# Fitting an antibody Fv to a DUF2795 domain: variant notes

This site poses a mixed chemical problem. Its helices and loops set small nonpolar surfaces (Val25, Ala28, Val42, Pro47, Ala48, Leu65) beside charged side chains (Arg23, Asp24, Glu45, Glu50, Asp53, Glu60), with glycines and other loop residues exposing backbone in between. A binder has to cover the greasy parts without burying a charge that lacks a partner, and to find polar partners for the rest.

The target is a DUF2795 domain-containing protein from Nocardia. The binder is an antibody Fv with a heavy chain (HC) and a light chain (LC). All structures and binding effects here are computed predictions; no laboratory measurement stands behind them. Antibody numbering simply runs along each chain as shown.

Target sequence: MAGQTNPIQIEKYLGGVNYPVGRDVLVATAKKHSAPPAVIKVLEELPASETFDGPVQVSEATGPLT

Starting binder, VH then VL: VH: EVKLVESGGGLVKPGGSLKLSCAASGFTFSKYLMSWVRQTPEKRLEWVATINELESVLYSLDSVKGRFTFFRDNARNTLYLQMSSLRSEDTAMYFCSRNSAGGLGRYWGQGTLVTVSS VL: DVLMTQTPLSLPVGLGDQASISCRSSQSVLNRFGNTYLEWYLQKPGQSPKLLIYKASNRLSGVPDRFSGSGSGTDFTLKISRVEAEDLGVYYCFQYRHIPDTFGGGTKLEIK

Computed backbone of the complex, before any changes:
């Protein structure tokens, strides 16, 4: 349970993001929305150098989780 | 259309300084991570720095730390590289790129040549 | 730093031949979710590098299907099934799993 997240749960904490964006904005937004540490940890594993075009690209990059 | 144009390259002696610019158009510059990549005379590519949409430097190459300053001006749609204490090993073609899905992405400028020679 | 080793350094081929380029990383470029942070670039003479393949095996829109990428973890291959004159140039692999992001040394594809 703890440390397991799915893309739908992660997207709950990314409302209001003005895409495209990089990882640091996604992490900051999730923290501002009180995301649990497990969500923050997954977002911090995203590539630092990537610009994400939208929520679909973030979901694909966070991978399938159970 | 996405367009990136580097300028400011030239011939400089070791220990010298140079300021490179990358003028961007055709996209919302302030939303994209931007990078500097250099290509040596031996055709090796090196990732030099990435500056995020919040104007923070995410990474810079260890060999240039303390000598190169990276910044951007989102209001002027321009990426900058201020070089100082230049060395012969800094001789390269300097490209800017717009980062996208998949890292450095598909949009690169044509480059500006920096030659450091006595 | 993750070292990216490409072989061969130079690959002369005839038109219509198959070409195969190898890239090996000193560390895995796979994350725990199964994402592979490996790209292939082509730099044609006088041009900047162009992205061909992302996440090891996905062709960017507009890249011909004669290009295919494969591999896992640390061992990657770019294949061109039927080389055409427009394919010549230098091919680079690139990893962005580990900072600093690093390129391979390049493989020059030359037409005989």
């Amino acid at each position: 349970m703890a440390g397991q997240t799915n893309p739908i749960q992660i997207e709950k904490y990314l409302g209001g993001v003005n895409y495209p964006v990089g990882r640091d904005v996604l992490v900051a937004t999730a923290k501002k929305h009180s995301a649990p540490p497990a969500v923050i940890k997954v977002l911090e594993e995203l590539p630092a150098s990537e610009t994400f075009d939208g929520p679909v690209q973030v979901s694909e990059a966070t991978g399938p989780l159970t | 259309e996405v367009k990136l144009v580097e300028s400011g390259g030239g011939l400089v002696k070791p220990g010298g300084s140079l300021k490179l610019s990358c003028a961007a158009s055709g996209f919302t510059f302030s939303k994209y991570l931007m990078s500097w990549v250099r290509q040596t005379p031996e055709k090796r590519l090196e990732w030099v720095a990435t500056i995020n949409e919040l104007e923070s430097v995410l990474y810079s190459l260890d060999s240039v730390k303390g000598r190169f300053t990276f910044f951007r001006d989102n209001a002027r749609n321009t990426l900058y590289l201020q070089m100082s204490s230049l060395r012969s090993e800094d001789t390269a073609m300097y490209f800017c790129s717009r980062n996208s899905a998949g890292g450095l992405g598909r949009y690169w400028g044509q480059g500006t040549l920096v030659t450091v020679s006595s | 730093d993750v070292l990216m080793t490409q072989t061969p350094l130079s690959l002369p081929v005839g038109l219509g031949d198959q070409a195969s380029i190898s890239c090996r990383s000193s560390q895995s470029v796979l994350n725990r979710f199964g994402n592979t942070y490996l790209e292939w670039y082509l730099q044609k003479p006088g041009q900047s590098p162009k992205l061909l393949i992302y996440k090891a095996s996905n062709r960017l829109s507009g890249v011909p299907d004669r290009f295919s990428g494969s591999g896992s973890g640390t061992d990657f291959t770019l294949k061109i099934s039927r080389v055409e004159a427009e394919d010549l140039g230098v091919y680079y692999c690139f990893q962005y799993r580990h900072i600093p992001d690093t390129f391979g040394g390049g493989t020059k594809l030359e037409i005989k």

The starting binder is the first reference. The model does not settle on a trustworthy placement for it, so its contacts are left open. Each variant is compared with the reference of the moment, and replaces it only if predicted to bind better.

## LC p.Tyr37Ile

LC Tyr37 sits in CDR-L1. The mutation swaps a large aromatic ring with a hydroxyl for a smaller, branched aliphatic chain. What Tyr37 touches in the reference is uncertain.

If LC p.Tyr37Ile is introduced, the predicted verdict for binding is impairment. The reference stays. Ile37 has no reliable placement either, so the contacts do not explain the result; the lost aromatic surface is only a possible reason.

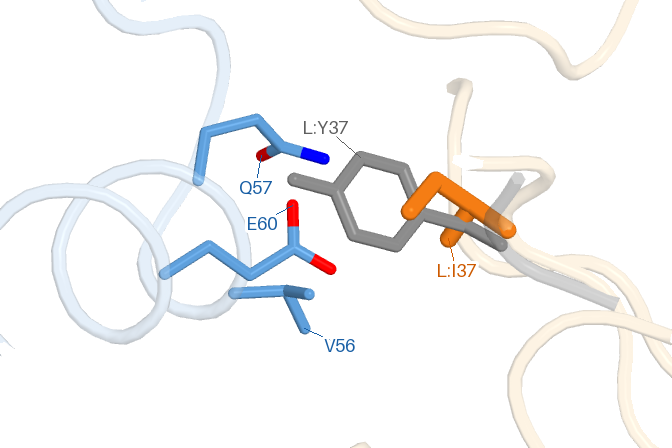
Close-up of LC p.Tyr37Ile, old side chain gray, new one orange and target residues blue, with Val56, Gln57 and Glu60 drawn. Dashes in these pictures mark polar contacts in a single prediction; the text counts only contacts that most of the models share.

## LC p.Asn31Gly with LC p.Tyr96His

LC Asn31 is in CDR-L1 and LC Tyr96 in CDR-L3. One mutation removes a polar side chain altogether; the other trades a phenol for a smaller imidazole. The contacts of both old residues are still unresolved.

Against the target, the pair makes for a binder predicted to be about the same, and the reference is kept. Gly31 finds no lasting contact, while His96 rests against the target's Glu50. That contact brings no visible gain, and the two mutations cannot be judged separately.

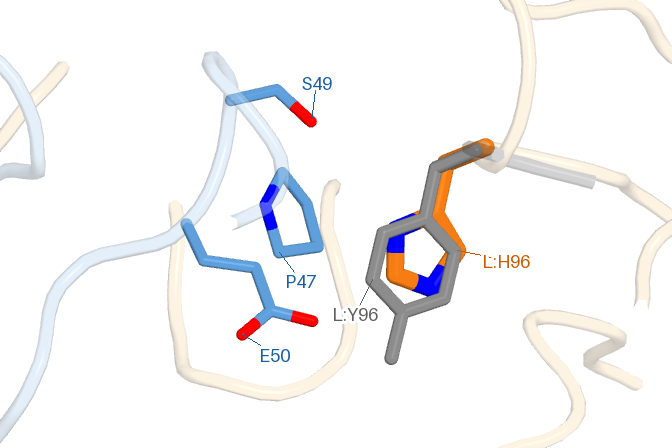
Close-up of LC p.Tyr96His with target residues Pro47, Ser49 and Glu50.

## HC p.Leu33Val

HC Leu33 lies in CDR-H1. The mutation keeps the side chain nonpolar but shortens it. The old leucine has no dependable contacts to list.

What HC p.Leu33Val does, basically, is boost predicted binding, by a large margin. This variant becomes the reference. Val33 now sits against the target's Ser49, and its backbone hydrogen-bonds to Thr51. The smaller side chain may let CDR-H1 come closer to this loop, though without a clear earlier pose that remains an inference.

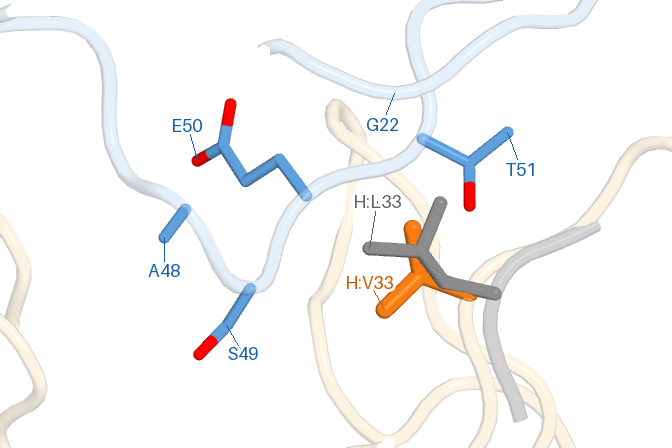
Close-up of HC p.Leu33Val with target residues Gly22, Ala48, Ser49, Glu50 and Thr51.

## HC p.Tyr32Phe with HC p.Ala101Pro

In the reference, HC Tyr32 (CDR-H1) covers the target's Pro20 and Thr51. HC Ala101 (CDR-H3) touches Glu50, Phe52 and Gln57, and pairs backbone to backbone with Thr51. The mutations remove a hydroxyl from the first and put a rigid ring at the second.

The double variant is thought to leave this binder far less able to bind the target, so the reference stands. Phe32 keeps both of its neighbors. Pro101 touches only Asp53, and the pairing with Thr51 is gone. HC Leu104 also leaves Ser49 and Glu50, and LC Lys55 gives up its salt bridge with Glu50. Proline restricts the backbone, which may contribute, but the pair does not show which mutation matters.

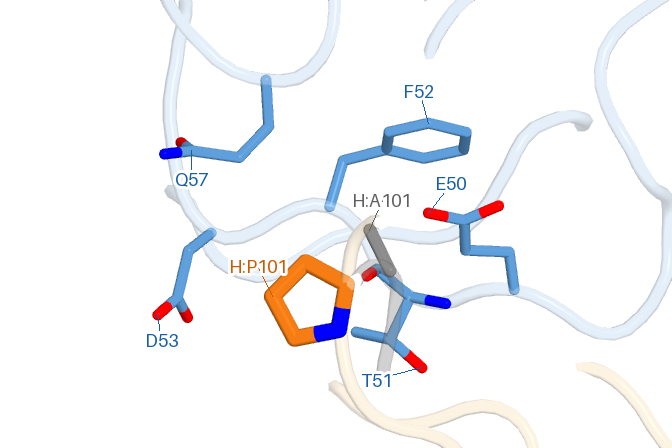
Close-up of HC p.Ala101Pro with target residues Glu50, Thr51, Phe52, Asp53 and Gln57.

## HC p.Tyr32Phe with HC p.Glu53Asp

HC Tyr32 again starts out against Pro20 and Thr51. HC Glu53, in CDR-H2, hydrogen-bonds to the backbone of the target's Gly22 and lies along Val25. Aspartate keeps the acid but is one carbon shorter.

The predicted interaction between the target and this variant suffers badly, and the reference is unchanged. Neither Phe32 nor Asp53 can be placed with confidence. The shorter acid may fail to hold Gly22 here, but the contribution of each mutation stays open.

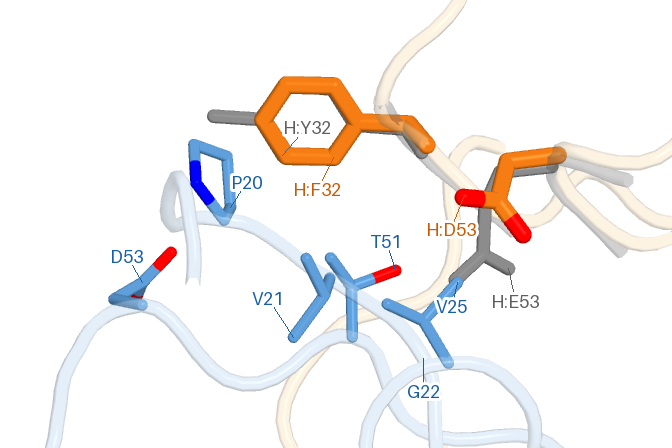
Close-up of HC p.Glu53Asp and HC p.Tyr32Phe, the variant laid onto the earlier pose, with target residues Pro20, Val21, Gly22, Val25, Thr51 and Asp53.

## HC p.Ser100Gly

HC Ser100 is in CDR-H3, where it makes only marginal contact with the target's Glu50, Thr51 and Asp53. The mutation deletes its small hydroxyl-bearing side chain.

Against the target, the p.Ser100Gly form is predicted to perform worse than the reference, which remains in place. Gly100 gains a backbone-to-backbone hydrogen bond with Thr51, yet HC Ala101 leaves Gln57 and HC Leu104 leaves Ser49 and Glu50. Glycine is more flexible than serine, so a less settled loop is a plausible reason.

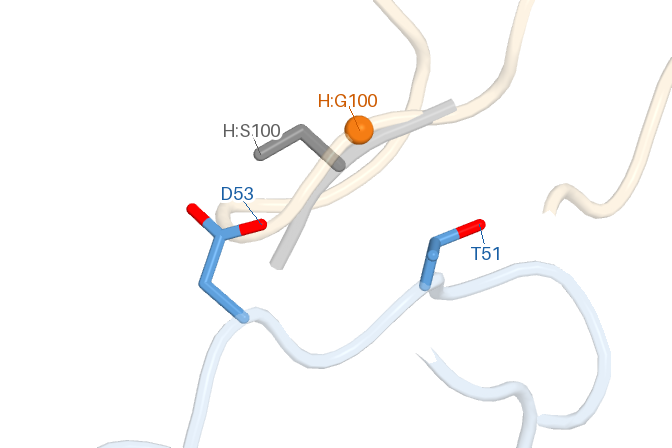
Close-up of HC p.Ser100Gly with target residues Thr51 and Asp53.

## LC p.Phe33Tyr with LC p.Tyr37Gln

Both residues belong to CDR-L1. LC Phe33 covers the target's Val42, Thr62, Gly63 and Leu65, while LC Tyr37 sits on Pro47. The mutations add a hydroxyl to one ring and replace the other with an amide.

If this pair is introduced, the expected verdict for binding is severe impairment, and the reference carries on. Neither new side chain has a reliable position. Both mutations add polarity or remove aromatic surface beside nonpolar target residues, which may be costly, but the variant cannot apportion the loss.

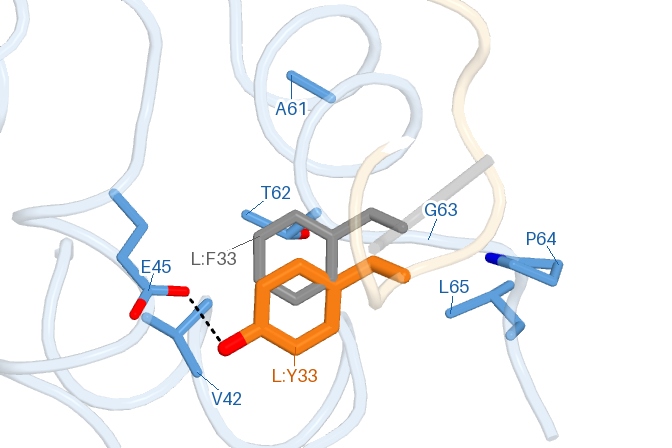
Close-up of LC p.Phe33Tyr with target residues Val42, Glu45, Ala61, Thr62, Gly63, Pro64 and Leu65.

## HC p.Tyr32Gln with HC p.Leu58Glu and HC p.Ser100Glu

HC Tyr32 contacts Pro20 and Thr51, HC Leu58 (CDR-H2) sits on Ala48, and HC Ser100 grazes Glu50, Thr51 and Asp53. The mutations remove an aromatic ring and add two negative charges.

Against the target, this triple variant makes for a much worse binder by prediction. The reference holds. Gln32 keeps a faint touch on Pro20, Glu58 has no stable partner, and Glu100 only brushes Thr51. HC Val33 loses both Ser49 and Thr51. New contacts appear from HC Thr50 to Ser49, HC Leu54 to Asp24 and HC Tyr59 to Arg23, without making up for the losses. Adding acids near the target's own Glu50 and Asp53 is a likely burden, though no single mutation can be blamed.

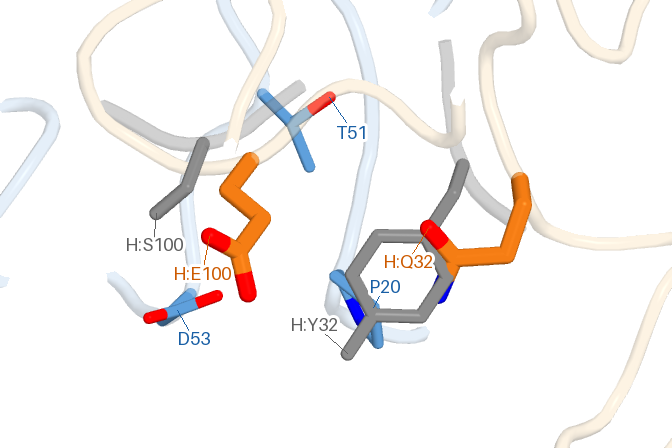
Close-up of HC p.Tyr32Gln and HC p.Ser100Glu with target residues Pro20, Thr51 and Asp53.

## HC p.Tyr32Phe with HC p.Glu53Gln and LC p.Val29Leu

HC Tyr32 and HC Glu53 start with the contacts described above: Pro20 and Thr51 for the first, the Gly22 backbone and Val25 for the second. LC Val29, in CDR-L1, has no lasting target contact.

What this combination does, basically, is reduce predicted binding, and strongly. The reference is retained. Phe32 keeps its neighbors and Leu29 still has none. Gln53 stays on Val25 but drops the hydrogen bond to Gly22. Around Glu50, the salt bridge from LC Lys55 disappears and one from HC Arg106 forms, while LC Glu39 brings a like charge close. The lost polar contacts may matter, but the three mutations remain entangled.

## HC p.Ala101Pro

Here the CDR-H3 proline is tried alone. HC Ala101 contacts Glu50, Phe52 and Gln57, and shares a backbone-to-backbone hydrogen bond with Thr51.

The p.Ala101Pro variant is thought to leave this binder far less able to bind the target, and the reference stays. Pro101 rests on Thr51, Phe52 and Asp53 without the backbone pairing. HC Asn99 and LC Asp101 pick up Ser49, but HC Leu104 leaves Ser49 and Glu50, and LC Phe33 leaves Leu65. In this context proline alone is enough for a large predicted loss, plausibly because it constrains the loop.

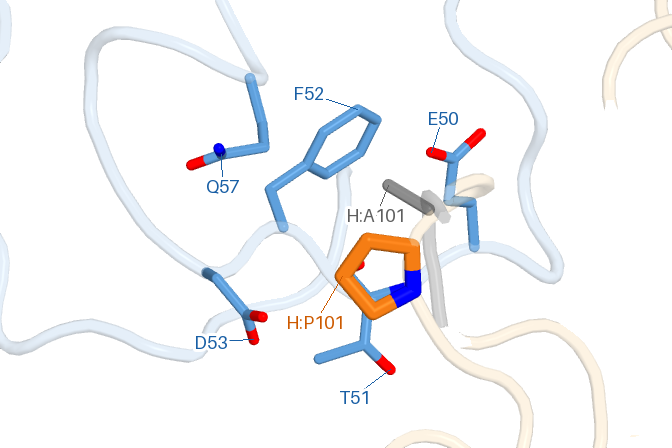
Close-up of HC p.Ala101Pro tested alone, with target residues Glu50, Thr51, Phe52, Asp53 and Gln57.

## HC p.Leu58Ile with LC p.Tyr37Phe

HC Leu58 sits on Ala48 and LC Tyr37 on Pro47. Both mutations are conservative: one moves a branch in an aliphatic chain, the other removes a hydroxyl.

The predicted interaction between the target and this variant suffers greatly, so the reference is kept. Ile58 loses Ala48, whereas Phe37 remains on Pro47. HC Ala101 leaves Glu50 and Phe52; HC Glu53 reaches Val21, and HC Tyr59 hydrogen-bonds to Arg23. The contacts do not fully account for so large a drop, and the two mutations are not separated.

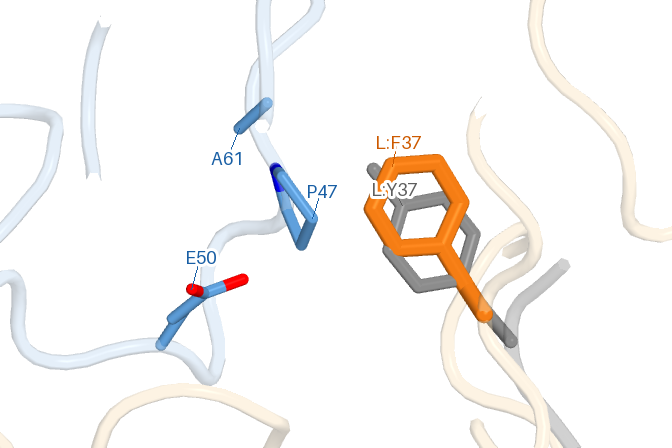
Close-up of LC p.Tyr37Phe with target residues Pro47, Glu50 and Ala61.

## HC p.Glu53Asp

This variant isolates the shorter acid in CDR-H2. HC Glu53 hydrogen-bonds to the Gly22 backbone and lies against Val25.

Against the target, the p.Glu53Asp form is predicted to perform far worse than the reference, which does not change. Asp53 has no trustworthy placement. Charge is preserved, so the shorter reach is the likeliest difference in this setting.

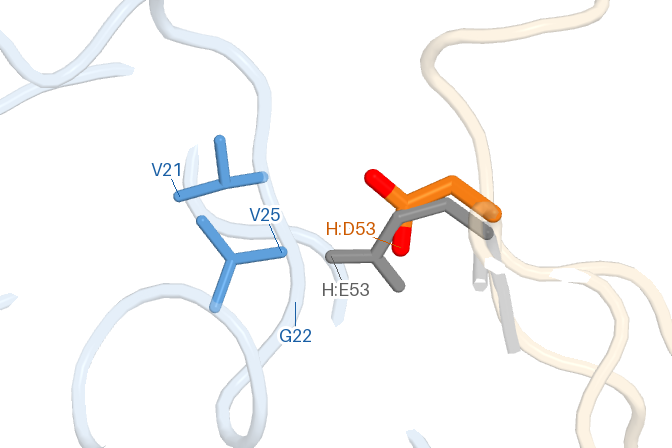
Close-up of HC p.Glu53Asp, the variant laid onto the earlier pose, with target residues Val21, Gly22 and Val25.

## HC p.Leu54Arg with LC p.Arg32Thr and LC p.Tyr37Pro

HC Leu54 (CDR-H2) covers Val25, LC Arg32 (CDR-L1) forms a salt bridge with Glu45, and LC Tyr37 sits on Pro47. The mutations put a charge in place of a greasy chain, remove a charge, and replace an aromatic ring with proline.

If all three are introduced, the modelled verdict for binding is heavy impairment. The reference remains. None of the new residues is placed reliably. Threonine cannot replace arginine's charge opposite Glu45, a probable part of the loss, but the variant does not isolate it.

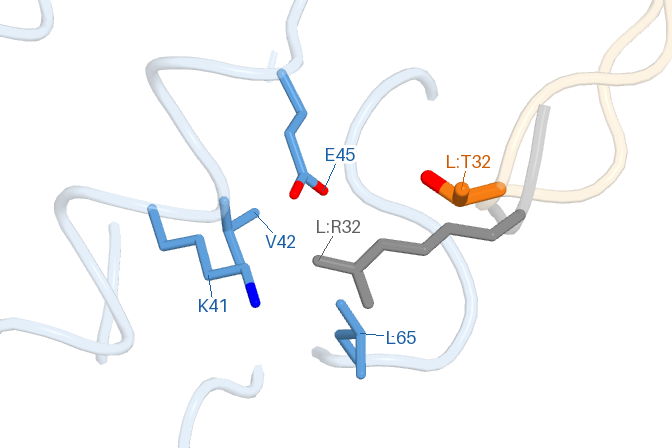
Close-up of LC p.Arg32Thr, the variant laid onto the earlier pose, with target residues Lys41, Val42, Glu45 and Leu65.

## LC p.Phe33Glu

LC Phe33 covers Val42, Thr62, Gly63 and Leu65. The mutation puts a negative charge where a nonpolar ring was.

Against the target, p.Phe33Glu makes for a far worse binder by prediction, and the reference stands. Glu33 keeps Thr62 and Gly63 but loses Val42 and Leu65. Elsewhere, the LC Lys55 salt bridge with Glu50 is lost. A charge facing this largely nonpolar patch is the probable problem.

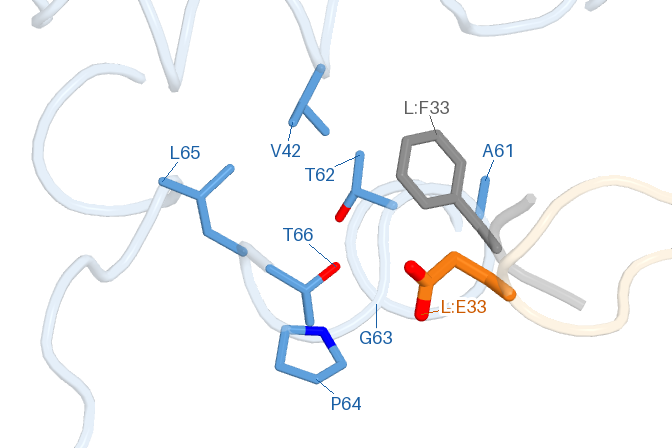
Close-up of LC p.Phe33Glu with target residues Val42, Ala61, Thr62, Gly63, Pro64, Leu65 and Thr66.

## HC p.Val57Ser with HC p.Ala101Pro and LC p.Arg97Leu

HC Val57 (CDR-H2) and LC Arg97 (CDR-L3) have no settled target contact. HC Ala101 has the contacts already described, including its pairing with Thr51.

What this combination does, basically, is boost predicted binding. It becomes the reference. Ser57 hydrogen-bonds to Asp24 and sits against it, a role valine's side chain could not fill. Pro101 and Leu97 have no lasting contact. HC Thr50 gains Ser49 and HC Tyr59 gains Arg23, while HC Asn52 loses its hydrogen bond to Asp24. The serine contact may help, but the credit cannot be divided; proline's effect evidently depends on its surroundings.

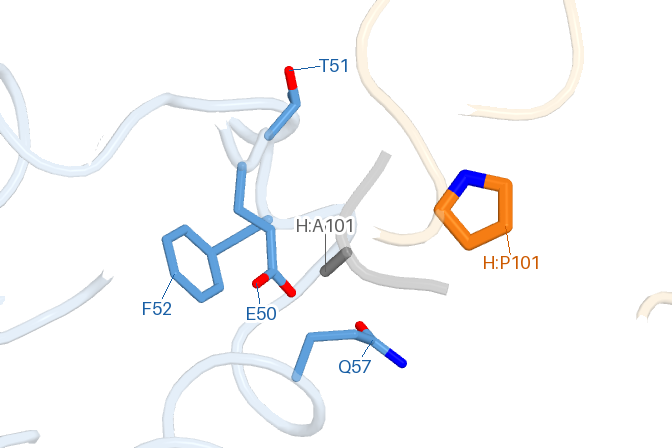
Close-up of HC p.Ala101Pro in the triple variant, with target residues Glu50, Thr51, Phe52 and Gln57.

## HC p.Asn52Ser with HC p.Glu53Asp

In the new reference, HC Asn52 (CDR-H2) only skims Asp24 and Val25. HC Glu53 contacts Val21 and Val25 and hydrogen-bonds to the Gly22 backbone.

The double variant is thought to leave this binder better able to bind the target, and it takes over as the reference. Ser52 hydrogen-bonds to Asp24. Asp53 keeps Gly22 and Val25, so the shorter acid can reach in this context. HC Val33 also meets Glu50, and HC Leu54 meets Asp24. The small polar serine may suit Asp24, but the two mutations share the result.

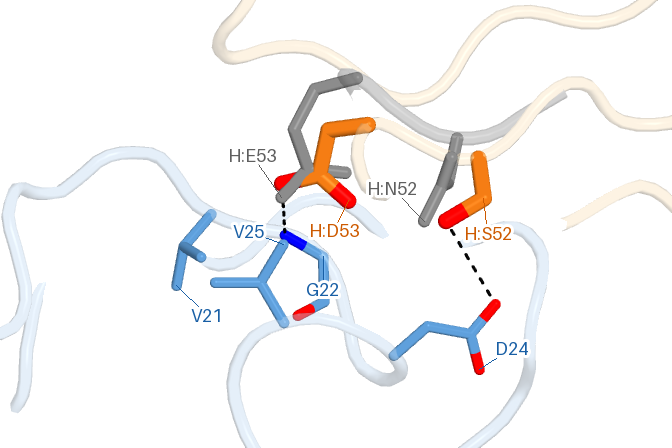
Close-up of HC p.Glu53Asp and HC p.Asn52Ser with target residues Val21, Gly22, Asp24 and Val25.

## LC p.Phe33Asn

LC Phe33 now covers Val42, Glu45, Thr62 and Leu65. Asparagine is smaller and polar, but uncharged.

The predicted interaction between the target and this variant is essentially unaffected, so the reference stays. Asn33 hydrogen-bonds to the Ala61 backbone and keeps Leu65. LC Asn35 loses its bonds to the Glu60 and Ala61 backbones. The new polar contact may offset the lost ring.

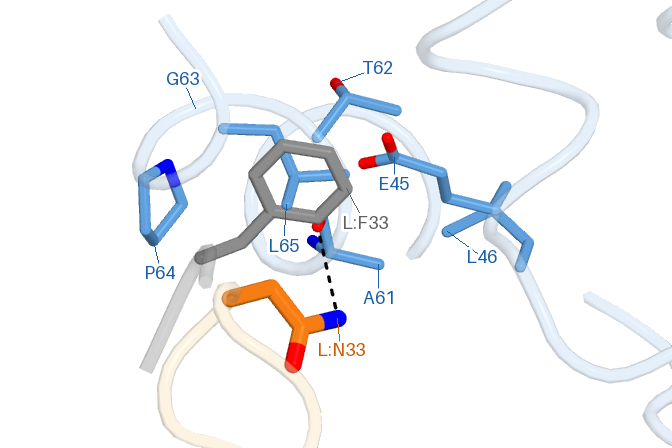
Close-up of LC p.Phe33Asn with target residues Glu45, Leu46, Ala61, Thr62, Gly63, Pro64 and Leu65.

## HC p.Ser100Tyr with LC p.Tyr37Lys

HC Ser100 now hydrogen-bonds to Asp53, and LC Tyr37 sits on Pro47. The mutations add a bulky ring at one position and a positive charge at the other.

Against the target, this form is predicted to perform far worse than the reference. Tyr100 lies on Thr51 and Asp53 without the old hydrogen bond. Lys37 keeps Pro47 and gains a salt bridge with Glu50, but LC Lys55 loses its own. One salt bridge thus replaces another, which may explain the lack of benefit, though not the size of the loss.

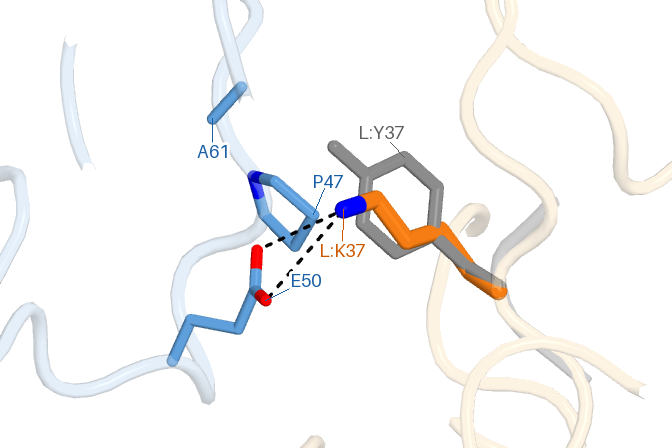
Close-up of LC p.Tyr37Lys with target residues Pro47, Glu50 and Ala61.

## The final binder

The overall best is the variant that introduced HC p.Asn52Ser and p.Glu53Asp. It also carries HC p.Leu33Val, p.Val57Ser and p.Ala101Pro, and LC p.Arg97Leu. It is predicted to bind far better than the starting binder, with a confidently modelled interface.

Final binder, VH then VL: VH: EVKLVESGGGLVKPGGSLKLSCAASGFTFSKYVMSWVRQTPEKRLEWVATISDLESSLYSLDSVKGRFTFFRDNARNTLYLQMSSLRSEDTAMYFCSRNSPGGLGRYWGQGTLVTVSS VL: DVLMTQTPLSLPVGLGDQASISCRSSQSVLNRFGNTYLEWYLQKPGQSPKLLIYKASNRLSGVPDRFSGSGSGTDFTLKISRVEAEDLGVYYCFQYLHIPDTFGGGTKLEIK

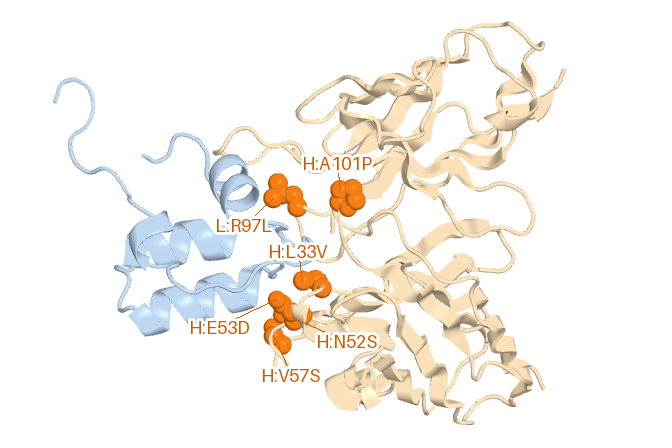
The whole final complex, target pale blue and binder pale orange, with side chains that differ from the start as orange spheres.

## What this target wants from a binder

The predictions favor a compact nonpolar residue at HC 33, where valine meets Ser49 and Glu50 and its backbone bonds to Thr51. In CDR-H2 they favor small polar or acidic side chains: Ser52 and Ser57 toward Asp24, and Asp53 toward the Gly22 backbone. Asp53 does well only in the later context, alongside Ser52, so it is no general rule. Leu54 covers Val25, and the one variant that puts arginine there fares badly, though alongside other mutations.

In CDR-H3, serine at HC 100 looks best kept: glycine is worse alone, and glutamate and tyrosine fail in combinations. Proline at HC 101 is harmful alone in the earlier reference, yet is part of the best binder.

On the light chain, Tyr37 on Pro47 is the safest choice, since no replacement tried there comes with a gain. Position 33 accepts phenylalanine or neutral asparagine, but not glutamate. Arg32 and Lys55 serve as positive partners for Glu45 and Glu50. The main things to avoid are added acids near the target's acidic residues, charges facing its nonpolar patches, and the assumption that a mutation will act the same way in every background.